Side-chain recognition between a minibinder and an acyl carrier protein

The target is an acyl carrier protein from Achromobacter: MVNVDTVVQIIRSQDLIPDFSTFDPSATFTDNGIDSLDQMTIHLGIEEHFHIKFTEDELGQAQSATQITALLNARGL

The starting binder has 85 residues: SFIREFLDLLKELREKLREGDKKEAVEVLRRIIDMLGERVSEDDPEFQELQAAFNEFKDNVESEDYKEKLDAVIFMMNVFIRIVQ

Here is the predicted structure of the unmutated complex.
Amino acid sequence: MVNVDTVVQIIRSQDLIPDFSTFDPSATFTDNGIDSLDQMTIHLGIEEHFHIKFTEDELGQAQSATQITALLNARGL
Amino acid sequence: SFIREFLDLLKELREKLREGDKKEAVEVLRRIIDMLGERVSEDDPEFQELQAAFNEFKDNVESEDYKEKLDAVIFMMNVFIRIVQ
Repeated sequence: MVNVDTVVQIIRSQDLIPDFSTFDPSATFTDNGIDSLDQMTIHLGIEEHFHIKFTEDELGQAQSATQITALLNARGL
Repeated sequence: SFIREFLDLLKELREKLREGDKKEAVEVLRRIIDMLGERVSEDDPEFQELQAAFNEFKDNVESEDYKEKLDAVIFMMNVFIRIVQ
């Protein structure tokens, strides 16, 4: 079972957010001030870590760390 | 791996955009698109659409709406990368 902290640490490791203390895992990436380039980087990094490929529908649902965690657990990871 | 190289180039693109090095950002994005193009035919319709979006960004990189053009390229790359890997 994947917890949200695992996803958060993957995102932190990508060095996209200058002050990570401001990052809210339950808010959307857009509400966290994360632009489309950085959102793609986040999605690809998660996929690489877990060796999966999100579908287009899953990418539409993958708009926060919490939502990504739910998607990963739905896959049985 | 192909995805690792793609992610490294995205990081470089982000750095050039943050530094205000718009000419270099265009060049980095061109390198990304060339890398993606190596995995499809030059006549691939989705690749041609990606190239058109890139040219629109390149031609407008100094304009106020360059971020809209960039977002269009990013969206198409996000879809396209899952096709070609």

All structures and binding outcomes described here are computed, and none comes from an experiment.

The site is a largely helical surface where the target's nonpolar L37, M40 and L44 lie between acidic residues. From the binder's first helix, F6, L7, L10 and L13 cover this patch and the target's T41, while R14 forms a salt bridge with the target's D38. From its fourth helix, I74, M77 and N78 meet M40, D71 hydrogen-bonds to the target's S36, and R82 pairs with the target's E47. Each mutant carries replacements in the binder and is compared with the template, the best design up to that point.

Following I74Q, predicted binding to the target is reduced. Isoleucine at this fourth-helix position rests against the target's S36, L37 and M40. Glutamine keeps only L37, and the binder's D71 loses its hydrogen bond to S36. A polar amide is probably a poor cover for this mostly nonpolar spot, and I74 stays.

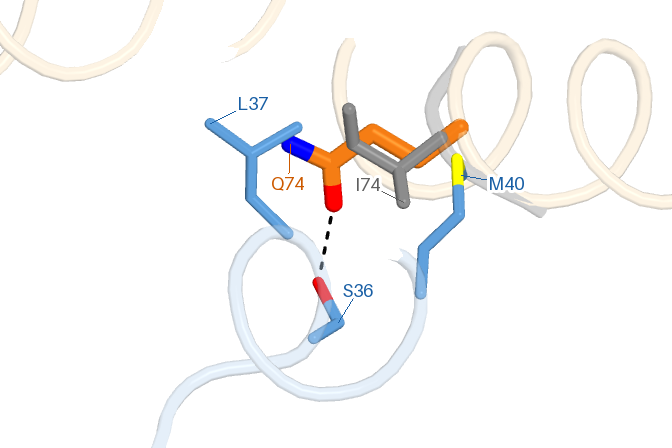
I74Q beside the target's S36, L37 and M40, with the old side chain in gray, the new one in orange and target residues in blue. In every panel, a dashed line is a polar contact in that particular model; some don't hold up in repeat predictions, and the text doesn't count them.

Computed affinity following Y66V turns out much lower. Y66, in the fourth helix, has no lasting contact with the target, yet the mutant cannot be placed reliably on the site. The contacts do not explain this, though the tyrosine may support the binder's own fold.

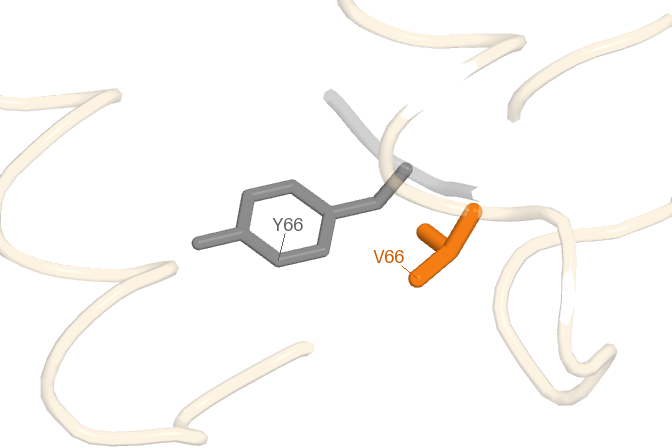
Y66V, with no target residue near enough to be drawn.

With L7Q, L10F and L13I together in the first helix, the binder's hold is expected to loosen. Position 7 keeps the target's T41 but loses L44, F10 meets L37 and M40 as leucine did, and I13 only grazes L37. The binder's F6 also leaves L44 and Q85 leaves the target's K53, while N78 gains the target's L59. Thinner coverage of L44 is a plausible cause, but no single replacement can be blamed.

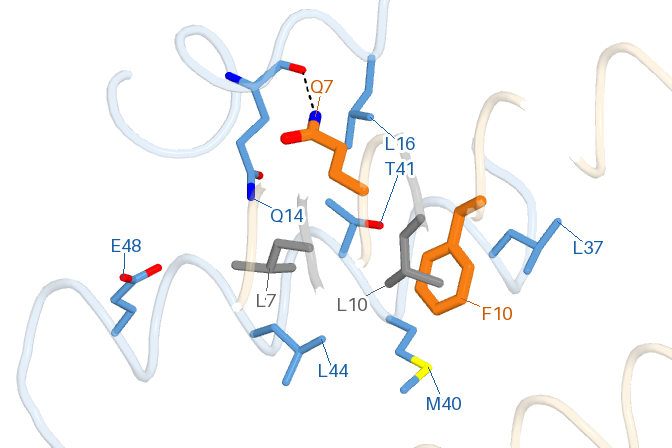
L10F and L7Q near the target's L37, M40, T41 and L44.

The R82A mutant's modelled grip is about as tight as before. Near the end of the fourth helix, arginine lies against the target's L44 and L59 and pairs with E47, whereas alanine merely brushes K53 and L59. The binder's R14 gains a hydrogen bond to the backbone of the target's L16. The E47 salt bridge seems dispensable, perhaps because water competes well for exposed charges. The template is unchanged.

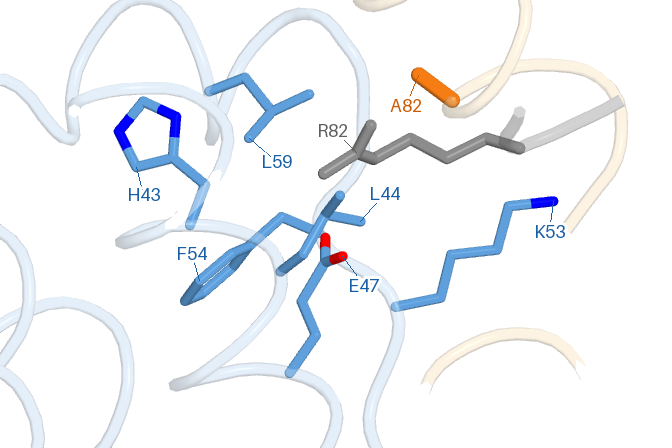
R82A among the target's L44, E47, K53 and L59.

For R14Y, I74E and Q85S combined, the prediction is a steep decline from the template. No dependable bound arrangement emerges. The replacements remove the salt bridge to the target's D38, put a charge where isoleucine covered L37 and M40, and shorten the terminal residue that touched K53. The first two look costly, but their effects cannot be separated.

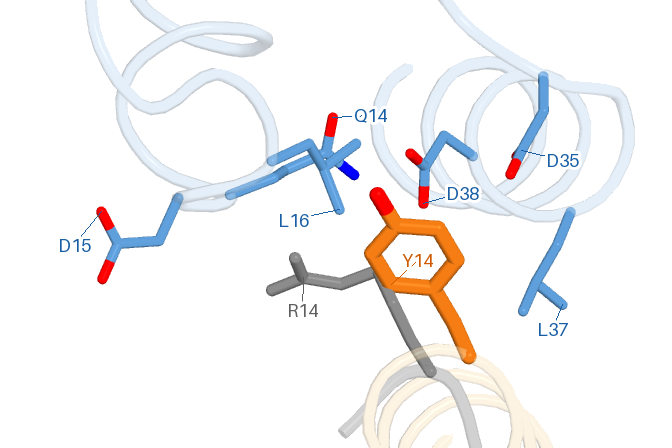
R14Y, overlaid on the template's pose, near the target's D35, L37 and D38.

In terms of predicted binding, I74F is neither a clear gain nor a clear loss. Phenylalanine reaches the same target residues as isoleucine: S36, L37 and M40. Taken with I74Q, this suggests that nonpolar character matters more here than exact shape. The template retains isoleucine.

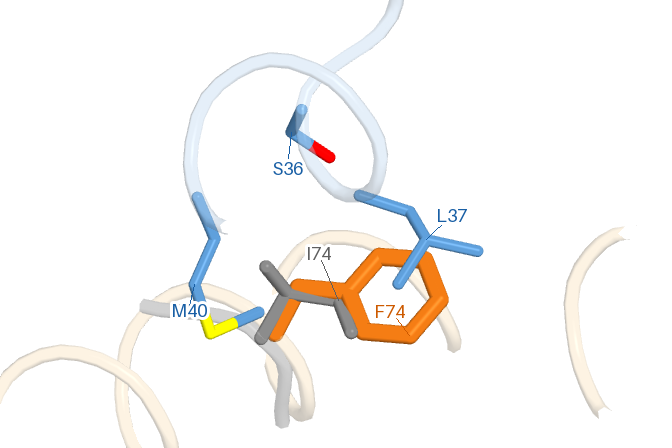
I74F against the target's S36, L37 and M40.

Following R4K, L10M and M77Y together, modelled binding is reduced. The mutant's placement is uncertain, so its contacts cannot be read. In the template, R4 only skims the target's E48, but L10 and M77 converge on M40 from the two helices. Reshaping both may spoil that fit, although no replacement is tested alone.

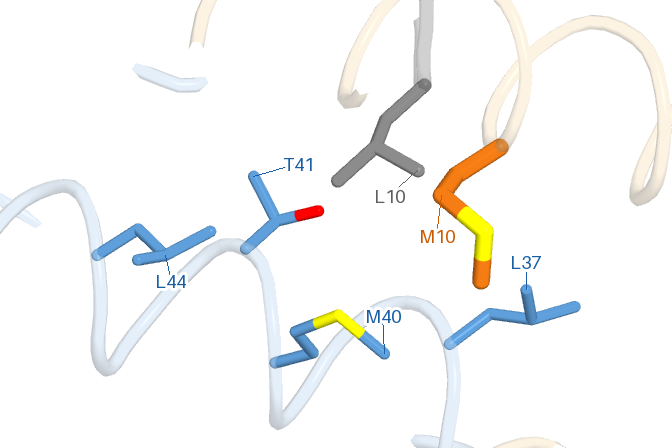
L10M near the target's L37, M40, T41 and L44.

Predicted affinity following L7E, R14M and I74R turns out far lower. Again there is no trustworthy model of the complex. Two side chains that covered the target's L37, M40 and L44 become charged, while the arginine paired with D38 becomes neutral. Burying a charge is expensive and losing a salt bridge can be too, so any of the three could contribute.

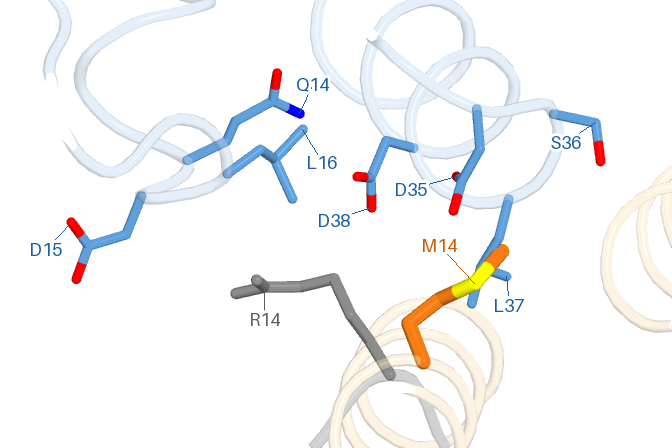
R14M, superimposed on the template's pose, near the target's D35, L37 and D38.

Provided R82I is present, the binder's hold is expected to tighten. Isoleucine gives up arginine's contacts with the target's L44 and E47 and settles against E56 and L59. Elsewhere, the binder's I3 meets the target's E48, and R14 hydrogen-bonds to the backbone of the target's L16. Alanine produced that same bond without a benefit, so the likelier explanation is a nonpolar side chain large enough to pack well on L59. This mutant becomes the template.

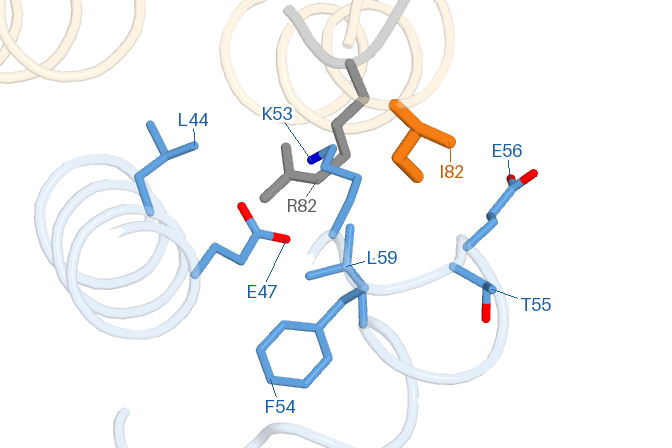
R82I near the target's E47, E56 and L59.

The K11R mutant's computed grip is essentially no tighter or looser than before. Both positive side chains at this first-helix position make only glancing contact with the target's Q14, so the exchange alters little. The binder's I3 slips off the target's E48 at no evident cost. Lysine stays.

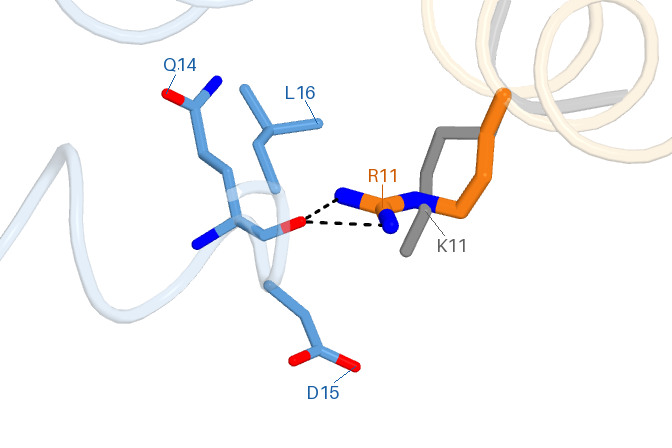
K11R beside the target's Q14, D15 and L16.

For L17A, the prediction is a sharp fall from the template. This first-helix leucine scarcely reaches the target's L37, yet with alanine no convincing complex forms in the model. So small a contact hardly accounts for the loss. L17 may instead brace the binder's helices against one another.

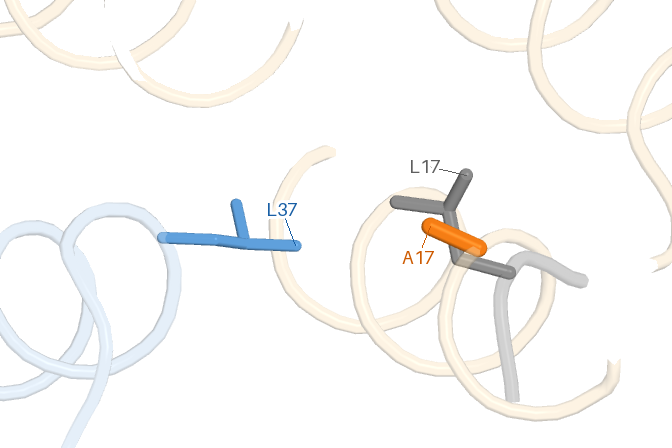
L17A, laid over the template's pose, near the target's L37.

In terms of modelled binding, L7N is a step backward. Leucine packs against the target's T41 and L44, whereas the shorter, polar asparagine only brushes L44 and E48. The binder's I3 loses E48, R14 shifts its hydrogen bond from the target's L16 backbone to T41, R18 takes up that backbone, and V79 meets the target's E56. These new contacts apparently cannot make up for the lost nonpolar packing.

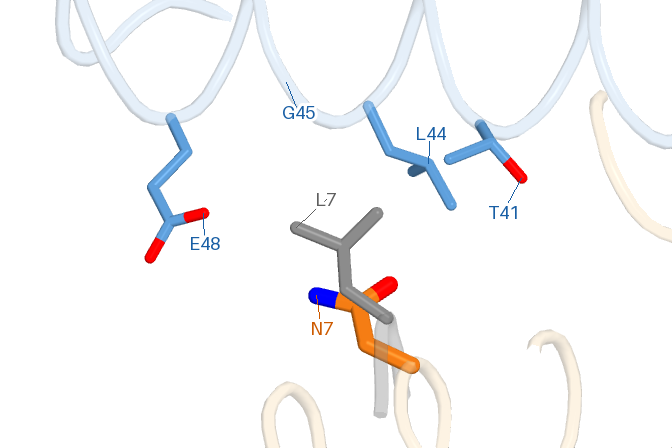
L7N facing the target's T41, L44, G45 and E48.

Following I81E, predicted binding is greatly reduced. In the template, this fourth-helix isoleucine lies on the target's L44. Glutamate forms a salt bridge with the target's K53, but it abandons L44 and comes close to the like charge of E47. The binder's R14 also loses its bond to the target's backbone. Repulsion and lost packing probably outweigh the new ion pair.

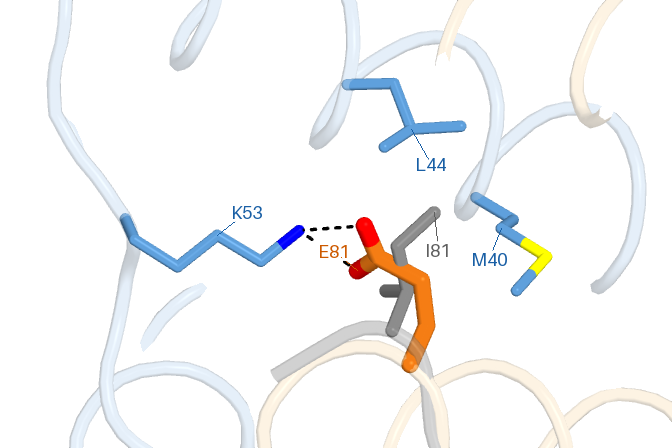
I81E among the target's M40, L44 and K53.

Computed affinity following L10N turns out much lower. L10 sits on the target's L37 and M40 in the middle of the patch, and the asparagine mutant finds no reliable placement. An amide buried here would likely shed its water without finding hydrogen-bond partners. Leucine is kept.

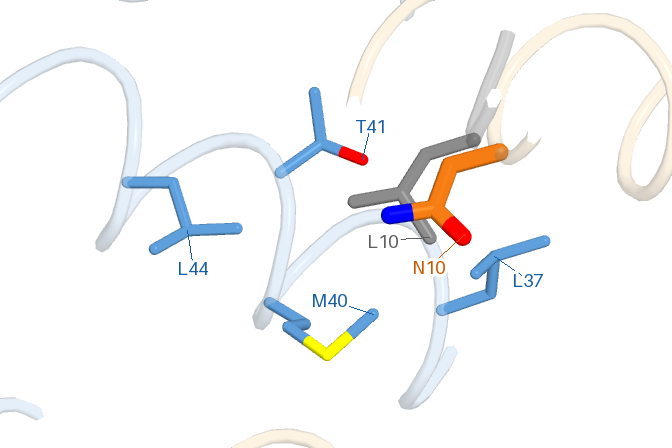
L10N beside the target's L37, M40, T41 and L44.

With K67D present, the binder's hold is predicted to tighten. Neither residue at this fourth-helix position keeps a steady contact with the target, so the effect appears indirect. The binder's R14 gains a salt bridge to the target's D35 while releasing the L16 backbone, and K11 now rests on the target's Q14. Meanwhile F6 loses M40 and L10 loses L37. The binder may be seated a little differently, though the contacts do not show why. D67 is carried into the template.

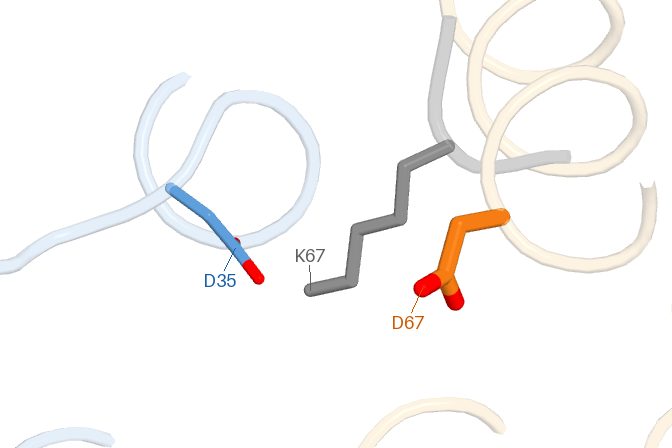
K67D with the target's D35.

The modelled grip of the F57L, I74V and M76A mutant is tighter than before. Positions 57, in the third helix, and 76, in the fourth, have no lasting target contact before or after. V74 keeps the target's S36 and L37, which isoleucine touches in the current template. The binder's L10 gains T41 and I81 gains M40, while K11 loses T41 and R14 loses its packing on L37. Smaller side chains may let the helices settle differently, but the credit belongs to the set, and all three enter the template.

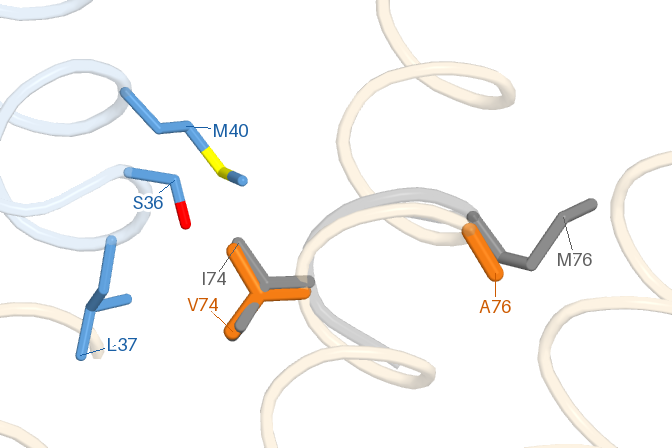
I74V and M76A, shown with the target's S36, L37 and M40.

For N78S, the prediction is no real departure from the template. By this stage the fourth-helix asparagine only grazes the target's M40, and serine does the same. The binder's K11 trades its contact with the target's Q14 for a salt bridge to D15, with no apparent advantage. N78 stays.

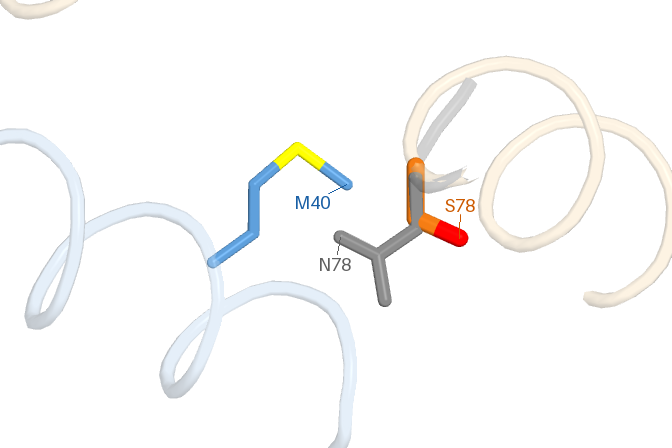
N78S next to the target's M40.

The best design overall carries F57L, K67D, I74V, M76A and R82I. It is predicted to bind far better than the starting binder, and its interface is modelled with confidence: SFIREFLDLLKELREKLREGDKKEAVEVLRRIIDMLGERVSEDDPEFQELQAAFNELKDNVESEDYDEKLDAVVFAMNVFIIIVQ

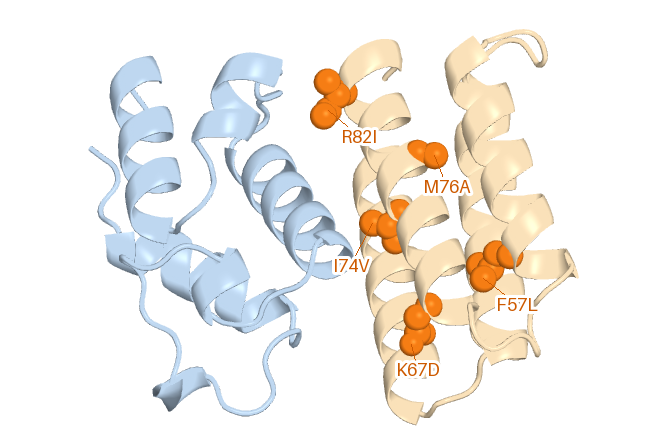
The final complex, with the target in pale blue, the binder in pale orange and side chains that differ from the start as orange spheres.

The predictions favor a binder that covers the target's L37, M40, T41 and L44 with nonpolar side chains. F6, L7, L10 and L13 do this from the first helix, and V74, M77 and I81 from the fourth. Leucine suits positions 7 and 10, and isoleucine suits 81. Position 74 accepts nonpolar residues of several sizes, while at 82 isoleucine against the target's L59 does better than arginine or alanine.

Positive charge fits at the rim, where the binder's R14 pairs with the target's D35 and D38 and R4 with its E48, although neither arginine is tested alone. The models disfavor polar or charged residues at binder positions 7, 10, 74 and 81, notably an acid near the target's E47, even when it gains a salt bridge. Positions 11 and 78 tolerate conservative changes. Residues with little or no target contact still matter: the predictions favor keeping L17 and Y66, and prefer aspartate to lysine at 67.